Researcher: We have an antibody Fv, a heavy and a light variable domain, against a plasmid stabilization protein from an unclassified Bacteroidota, possibly only one domain of it. Residues are numbered straight along each chain.
Target: MRIILRIKAQKSISDIAEYIENNGFPGTALSFIARIEKFTESLVIFPNKYPICRQQKFTKRSYRCAVFESDYIFVFKAVNNQLIIYNIIHSKRLK
Starting design, heavy then light: VH: QVQLLESGAVLARPGTSVKISCKASGFTSTNLAIHWVKQRPGQGLEWIGGNNLNSGYTMYDPKFQGRVTITADTSTSTVFMELSSLRSEDTAVYYCARENATNFDYWGQGTLVTVSS VL: DIQMTQSPSSLSASVGDRVTITCKASQDISKFVSWYQQKPEKAPKSLIYYADNLEDGVPSRFSGSGSGTDYTLTISSLQPEDFATYYCLQLFDFPYTFGGGTKVEIK

Computed backbone of the complex, before any changes:
Amino acid sequence: MRIILRIKAQKSISDIAEYIENNGFPGTALSFIARIEKFTESLVIFPNKYPICRQQKFTKRSYRCAVFESDYIFVFKAVNNQLIIYNIIHSKRLK
Amino acid sequence: QVQLLESGAVLARPGTSVKISCKASGFTSTNLAIHWVKQRPGQGLEWIGGNNLNSGYTMYDPKFQGRVTITADTSTSTVFMELSSLRSEDTAVYYCARENATNFDYWGQGTLVTVSS
Amino acid sequence: DIQMTQSPSSLSASVGDRVTITCKASQDISKFVSWYQQKPEKAPKSLIYYADNLEDGVPSRFSGSGSGTDYTLTISSLQPEDFATYYCLQLFDFPYTFGGGTKVEIK
């Protein structure tokens, strides 16, 4: 299964990492990128174990939501032998 | 040319506080992440916490939370560590070290703090 | 907290010996490990960063390897100046944690 990061997801990762680097420690920013990559790879194994997102804007398109490290939500869909990551959102912003 | 210079050795009484310093020189001054590391006599290394001088962000190991305060003065590129309510187990050498994302690449010479019994 | 289990705690070896020191992390740390040498009454010195990159000015007899949870520092031909204590450090997640150290003694 091929992994596709949409532009919005790529920007979200970059924005979060830049925020951590500027407001925390550079090691944390770098390790966050590594942890994101590993989690994305794990989604390929059994994508359907994750629920359909509860938010109406995502439910209409049958997006799935996976929680990462308690604070981040991966919004994705497995279709046509592809795992497509549409966005990564901080959980506090999802409501 | 690039160095971390720590303050001198301290002899302190139990129940008091000590404040030690780490002056960074020769670094580009925009984003310095400085960490403090404890080493008791004959023992290993233990991370205490760190400070981002640019943002003021500070992180502590929970074991030290509440007794340690790490602060910085960006105008002098100096990081401070204050340890309160001193006990005999606080007798140690305290190092400062610069983080560069994957490494602690520069270290201070260490500050010996001795807590008299 | 990520536990770093370093072994052995001490060893004795002869000049010219190959020395291997290991650190095992309690979880996958994605190569976010660094290695330090500390001589008596001196500050630690950086040897290896990101598991397998040699720091500038460090002799090529030092090398690092590993992935996931298991990491190794190797000294291919031990020299008299390598008498020291060695530490690993994980920089993957807070709190940052050191291994317990390995004291290398020359016979």
Where does the antibody sit?

Modeller: On a loop and the helices either side of it. The target's loop, Gly24 to Gly27, holds Phe25 and Pro26; before it comes Asn23, and after it a helix with Thr28, Leu30, Ser31, Ala34, Arg35 and Lys38. The heavy chain covers Asn23 and the loop, with His35, Tyr57 and Met59 against Phe25. The light chain covers the helix: Phe32 lies on Leu30, Ser31 and Ala34, and Asp28 forms a salt bridge with Lys38. These structures, and every verdict on binding that follows, come from computation; no experiment stands behind them.

Researcher: The first round pairs heavy Glu99→Asn/light Phe32→Trp, in CDR-H3 and CDR-L1. What happens?

Modeller: The pair is far less likely to bind, by the model, so the start remains the best design so far. Heavy Glu99 had rested on the target's Pro26 and hydrogen-bonded to the backbone of Gly27, while light Phe32 covered the helix. With both changed, the model gives no placement it trusts for either residue. Tryptophan's extra bulk may be a problem, but this round can't separate the two changes.

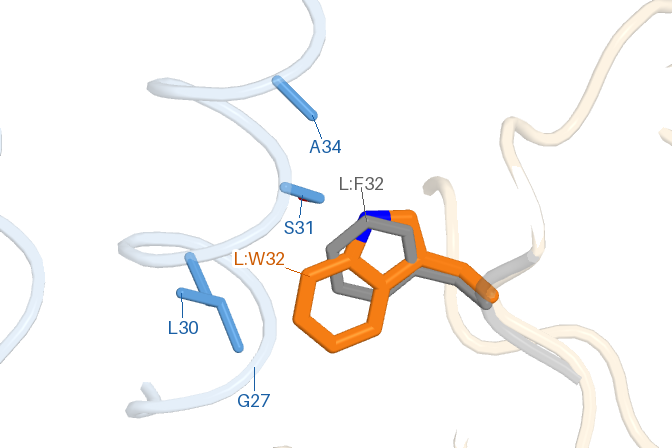
Light Phe32→Trp laid onto the earlier design's pose, near the target's Gly27, Leu30, Ser31 and Ala34; the old side chain is gray, the new one orange and the target's residues blue. In every panel, a dashed line is a polar contact in that particular model; the text counts only contacts that most of the models share.

Researcher: Next, from the same design, heavy Tyr57→Arg/light Leu91→Phe, in CDR-H2 and CDR-L3?

Modeller: By the model, this version is less likely to bind, and it is set aside. Heavy Tyr57 had lain across the target's Asn23, Gly24 and Phe25; light Leu91 only grazed Gly27 and Ser31. Neither replacement gets a reliable position. Arginine swaps an aromatic ring for a charged chain, a plausible loss beside Phe25, though the light-chain change could share the blame.

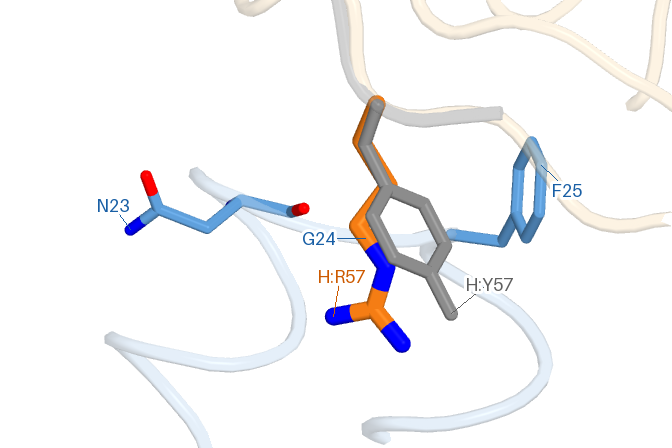
Heavy Tyr57→Arg laid onto the earlier design's pose, beside the target's Asn23, Gly24 and Phe25.

Researcher: And heavy Asn52→Arg/heavy Glu99→Pro, one in CDR-H2 and one in CDR-H3?

Modeller: Binding becomes far less likely, by the model, and the start stays in place. Both original side chains had hydrogen-bonded to the target's loop backbone, Asn52 at Gly24 and Glu99 at Gly27. Proline's side chain can't make such a bond, and arginine is larger and charged, so losing one or both anchors may explain the drop. The model doesn't place either new residue with confidence, and the two effects can't be told apart.

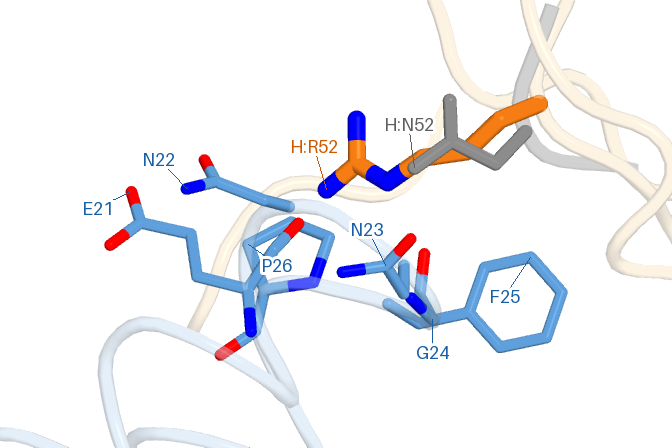
Heavy Asn52→Arg laid onto the earlier design's pose, near the target's Glu21, Asn22, Asn23, Gly24, Phe25 and Pro26.

Researcher: What about light Phe32→Trp by itself?

Modeller: Even alone, it is far less likely to bind, by the model, so phenylalanine stays. The tryptophan has no dependable pose where Phe32 had covered the target's Leu30, Ser31 and Ala34. Both are aromatic and greasy, so size is the likelier difference. This change is enough to cause a large drop without any help from heavy position 99.

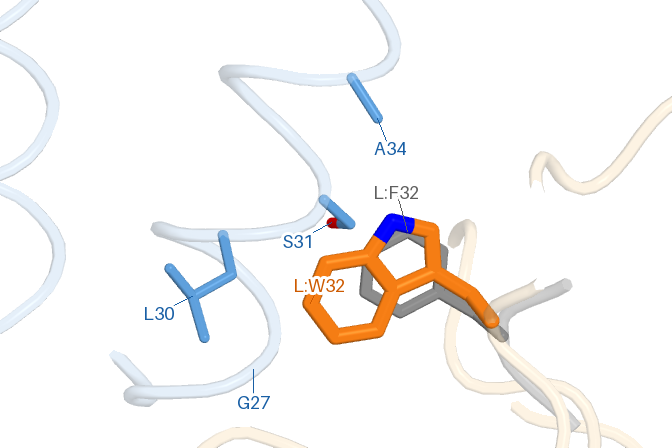
Light Phe32→Trp near the target's Gly27, Leu30, Ser31 and Ala34.

Researcher: Now a small one, heavy Tyr57→Phe, which removes only a hydroxyl.

Modeller: It's about as likely to bind, by the model, and with no gain the design keeps its tyrosine. Phenylalanine covers the same three target residues, Asn23, Gly24 and Phe25. That suggests the ring does the work here and the hydroxyl adds little.

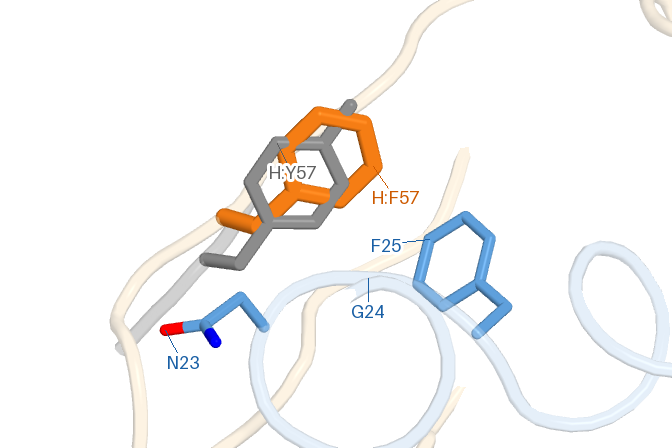
Heavy Tyr57→Phe beside the target's Asn23, Gly24 and Phe25.

Researcher: Then heavy His35→Met/heavy Tyr57→Asn, in CDR-H1 and CDR-H2, from that same design?

Modeller: This pair is less likely to bind, by the model, and isn't kept. Both original residues had rested on the target's Phe25, and neither replacement is placed reliably. Each change removes a ring next to an aromatic residue, which may be the cost, but how much belongs to each position is unknown.

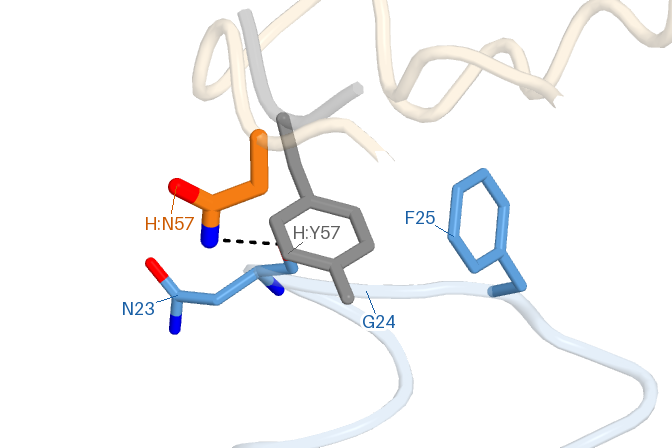
Heavy Tyr57→Asn beside the target's Asn23, Gly24 and Phe25.

Researcher: Over to CDR-L3: light Phe94→Tyr, which adds a hydroxyl?

Modeller: The model makes it less likely to bind, so Phe94 stays. The phenylalanine had sat against the target's Phe25 and Thr28; the tyrosine has no trusted position. The added polar group may not suit this spot, though without a clear pose that is only a guess.

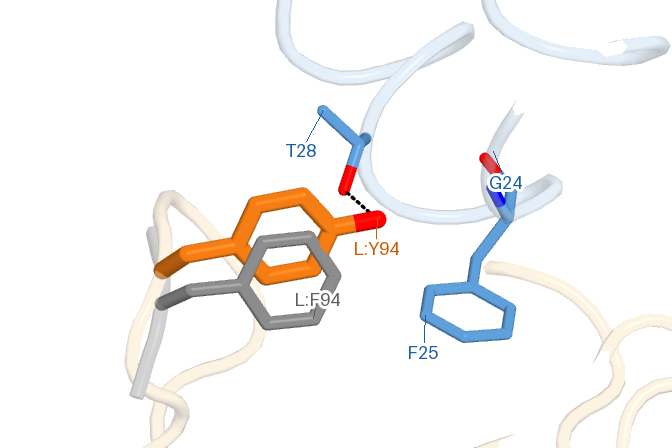
Light Phe94→Tyr near the target's Gly24, Phe25 and Thr28.

Researcher: Staying in CDR-L3, light Asp93→Asn/light Tyr96→Phe?

Modeller: More likely to bind, by the model, and both changes are carried forward as the best design so far. Asp93 had no steady partner, whereas Asn93 now rests on the target's Arg35. Tyr96 had only brushed Phe25, Gly27 and Thr28, and Phe96 makes no steady contact at all. Light Phe92 also gives up its packing on Ser31. The new touch on Arg35 may help, but these contacts don't fully explain the gain, and the two changes aren't separated.

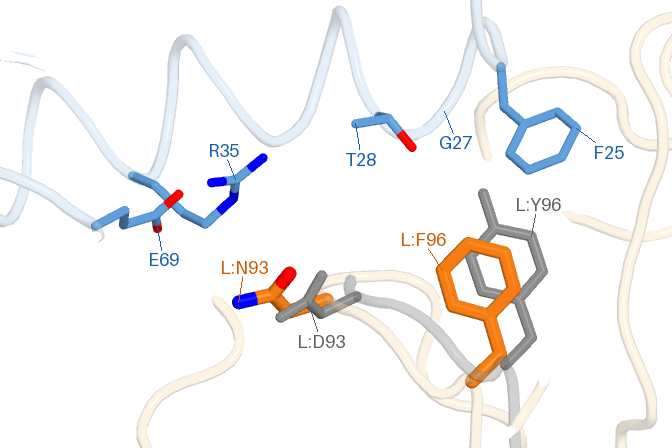
Light Asp93→Asn and light Tyr96→Phe, near the target's Phe25, Gly27, Thr28, Arg35 and Glu69.

Researcher: On that new background, heavy Glu99→Asn alone, in CDR-H3?

Modeller: Here the model sees a design far more likely to bind, and Asn99 joins the best design so far. Glu99 had bonded to the backbone of the target's Gly27; Asn99 bonds to the backbone of Pro26 instead and still packs on that proline. Heavy Ala33 now touches Pro26 and light Phe92 reaches Ala34, while heavy Ala101 lets go of Pro26. A shorter, uncharged side chain probably suits this loop better.

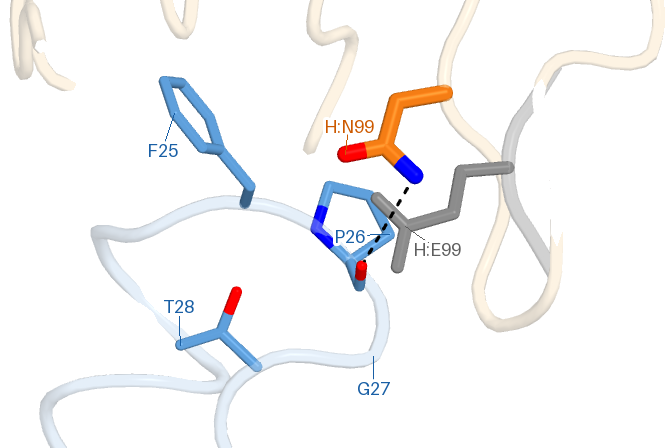
Heavy Glu99→Asn near the target's Phe25, Pro26, Gly27 and Thr28.

Researcher: From there, light Phe32→Leu/light Phe94→Ser?

Modeller: That design is far less likely to bind, by the model, and both phenylalanines stay. Leu32 keeps the target's Leu30 and Ser31 but loses Ala34, and Ser94 has no steady contact where Phe94 had met Phe25 and Thr28. Nearby, light Phe92 loses its backbone hydrogen bond to Arg35, and Asn93 loses both its packing on Arg35 and its hydrogen bond to Glu69. Less greasy surface is the likely cause, with the split between the two changes unknown.

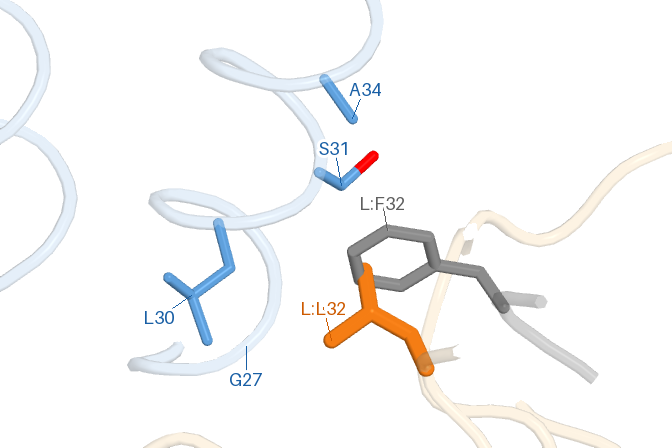
Light Phe32→Leu near the target's Gly27, Leu30, Ser31 and Ala34.

Researcher: And light Ser30→Gln, in CDR-L1?

Modeller: A large step down: far less likely to bind, by the model, so Ser30 remains. The serine only skims the target's Ala34 and Lys38, so there was little contact to lose. Glutamine is longer and may crowd its surroundings, but the model can't place it confidently, and the contacts don't settle the matter.

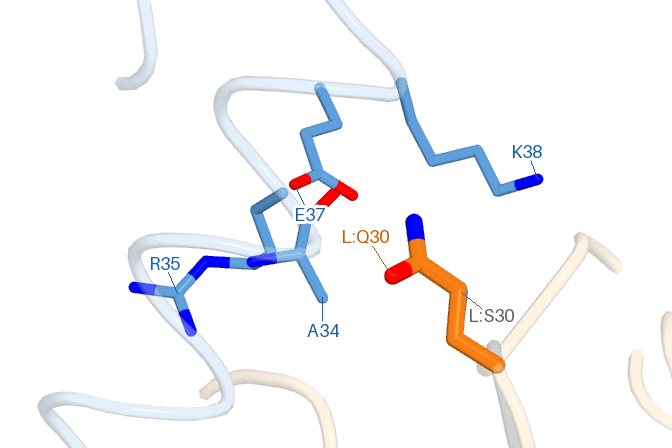
Light Ser30→Gln laid onto the earlier design's pose, near the target's Ala34, Arg35, Glu37 and Lys38.

Researcher: Back to CDR-H2, with heavy Ser55→Asn?

Modeller: No real difference: it is about as likely to bind, by the model, and serine is retained. Ser55 packs on the target's Asn23 and hydrogen-bonds to its backbone. Asn55 keeps the packing but bonds to the backbones of Asn22 and Gly24. Heavy Tyr57 gains contact with Asn23 while heavy Asn99 loses its packing on Pro26. One small polar group seems able to stand in for another.

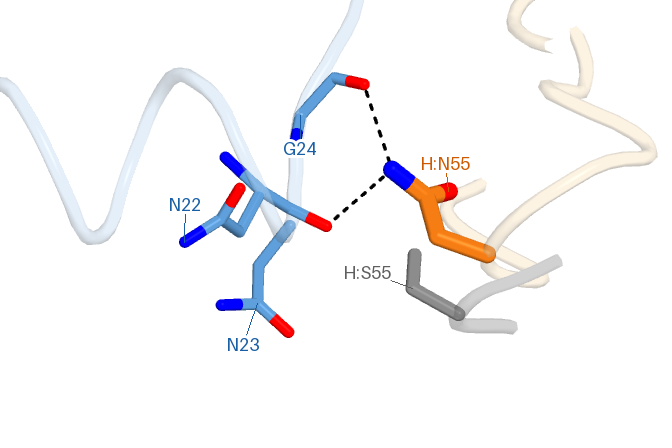
Heavy Ser55→Asn near the target's Asn22, Asn23 and Gly24.

Researcher: At the same position, heavy Ser55→Val?

Modeller: Valine is far less likely to bind, by the model, and is dropped. Its side chain can't hydrogen-bond, so the link to the backbone of the target's Asn23 has no replacement, which probably explains the fall. No reliable pose shows what valine does instead.

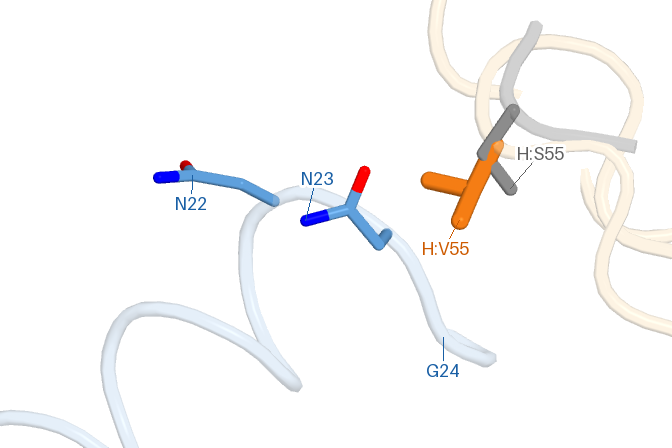
Heavy Ser55→Val laid onto the earlier design's pose, near the target's Asn22, Asn23 and Gly24.

Researcher: Heavy His35→Leu, in CDR-H1, this time with Tyr57 left alone?

Modeller: It comes out less likely to bind, by the model, so His35 stays. Leu35 still rests on the target's Phe25, but heavy Asn99 loses its packing on Pro26. That same loss came without a penalty when Ser55 became asparagine, so it can't be the whole story. Losing histidine's polar ring may matter.

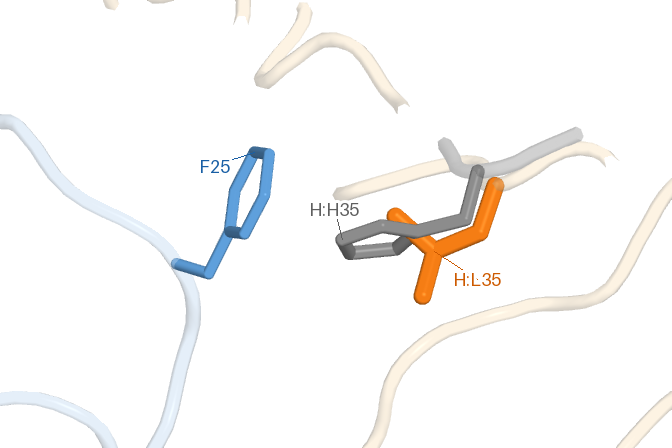
Heavy His35→Leu beside the target's Phe25.

Researcher: And heavy Ser55→His?

Modeller: The prediction is again far less likely to bind, by the model, and Ser55 keeps its place. Histidine can hydrogen-bond, so polarity alone isn't enough here; its larger ring may simply not fit beside the target's Asn23. The model offers no trusted pose to check that.

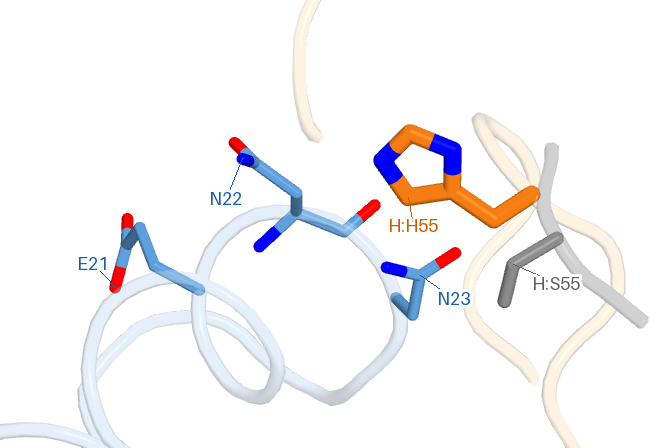
Heavy Ser55→His near the target's Glu21, Asn22 and Asn23.

Researcher: So which design is the overall best?

Modeller: The one carrying heavy Glu99→Asn with light Asp93→Asn/Tyr96→Phe. It is far more likely to bind than the start, by the model, with moderate confidence in the predicted interface.
Final design, heavy then light: VH: QVQLLESGAVLARPGTSVKISCKASGFTSTNLAIHWVKQRPGQGLEWIGGNNLNSGYTMYDPKFQGRVTITADTSTSTVFMELSSLRSEDTAVYYCARNNATNFDYWGQGTLVTVSS VL: DIQMTQSPSSLSASVGDRVTITCKASQDISKFVSWYQQKPEKAPKSLIYYADNLEDGVPSRFSGSGSGTDYTLTISSLQPEDFATYYCLQLFNFPFTFGGGTKVEIK

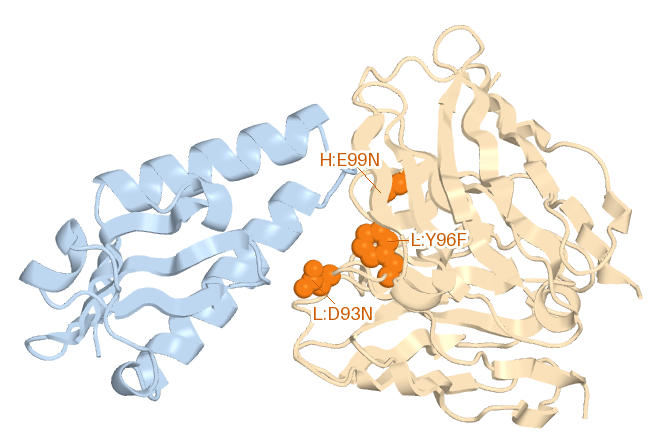
The whole final complex, target pale blue and binder pale orange, with the side chains that differ from the start as orange spheres.

Researcher: What does this target want from a binder?

Modeller: The predictions favor rings around the target's Phe25. Heavy position 57 wants an aromatic, tyrosine or phenylalanine alike, and heavy His35 is best left alone, since leucine does worse and methionine fell within a losing pair. On the loop backbone, they favor small polar side chains: asparagine at heavy 99, and serine or asparagine at heavy 55, but not valine or histidine. Heavy Asn52 bonds to Gly24 and looks worth keeping, though it was only changed alongside position 99.

Over the helix, light position 32 wants phenylalanine. Tryptophan does far worse, and leucine failed only in company with a change at 94. Light 94 also favors phenylalanine over tyrosine. Light Asn93, neutral and polar, meets both Arg35 and Glu69, but its benefit is tied up with the change at 96. Light Asp28 pairs its negative charge with Lys38, and was never varied.

What to avoid, then, is extra bulk at light 30 and 32, a greasy or large side chain at heavy 55, and, more tentatively, arginine at heavy 52 or 57. All of this is what the model expects; whether any of these designs binds is still unknown.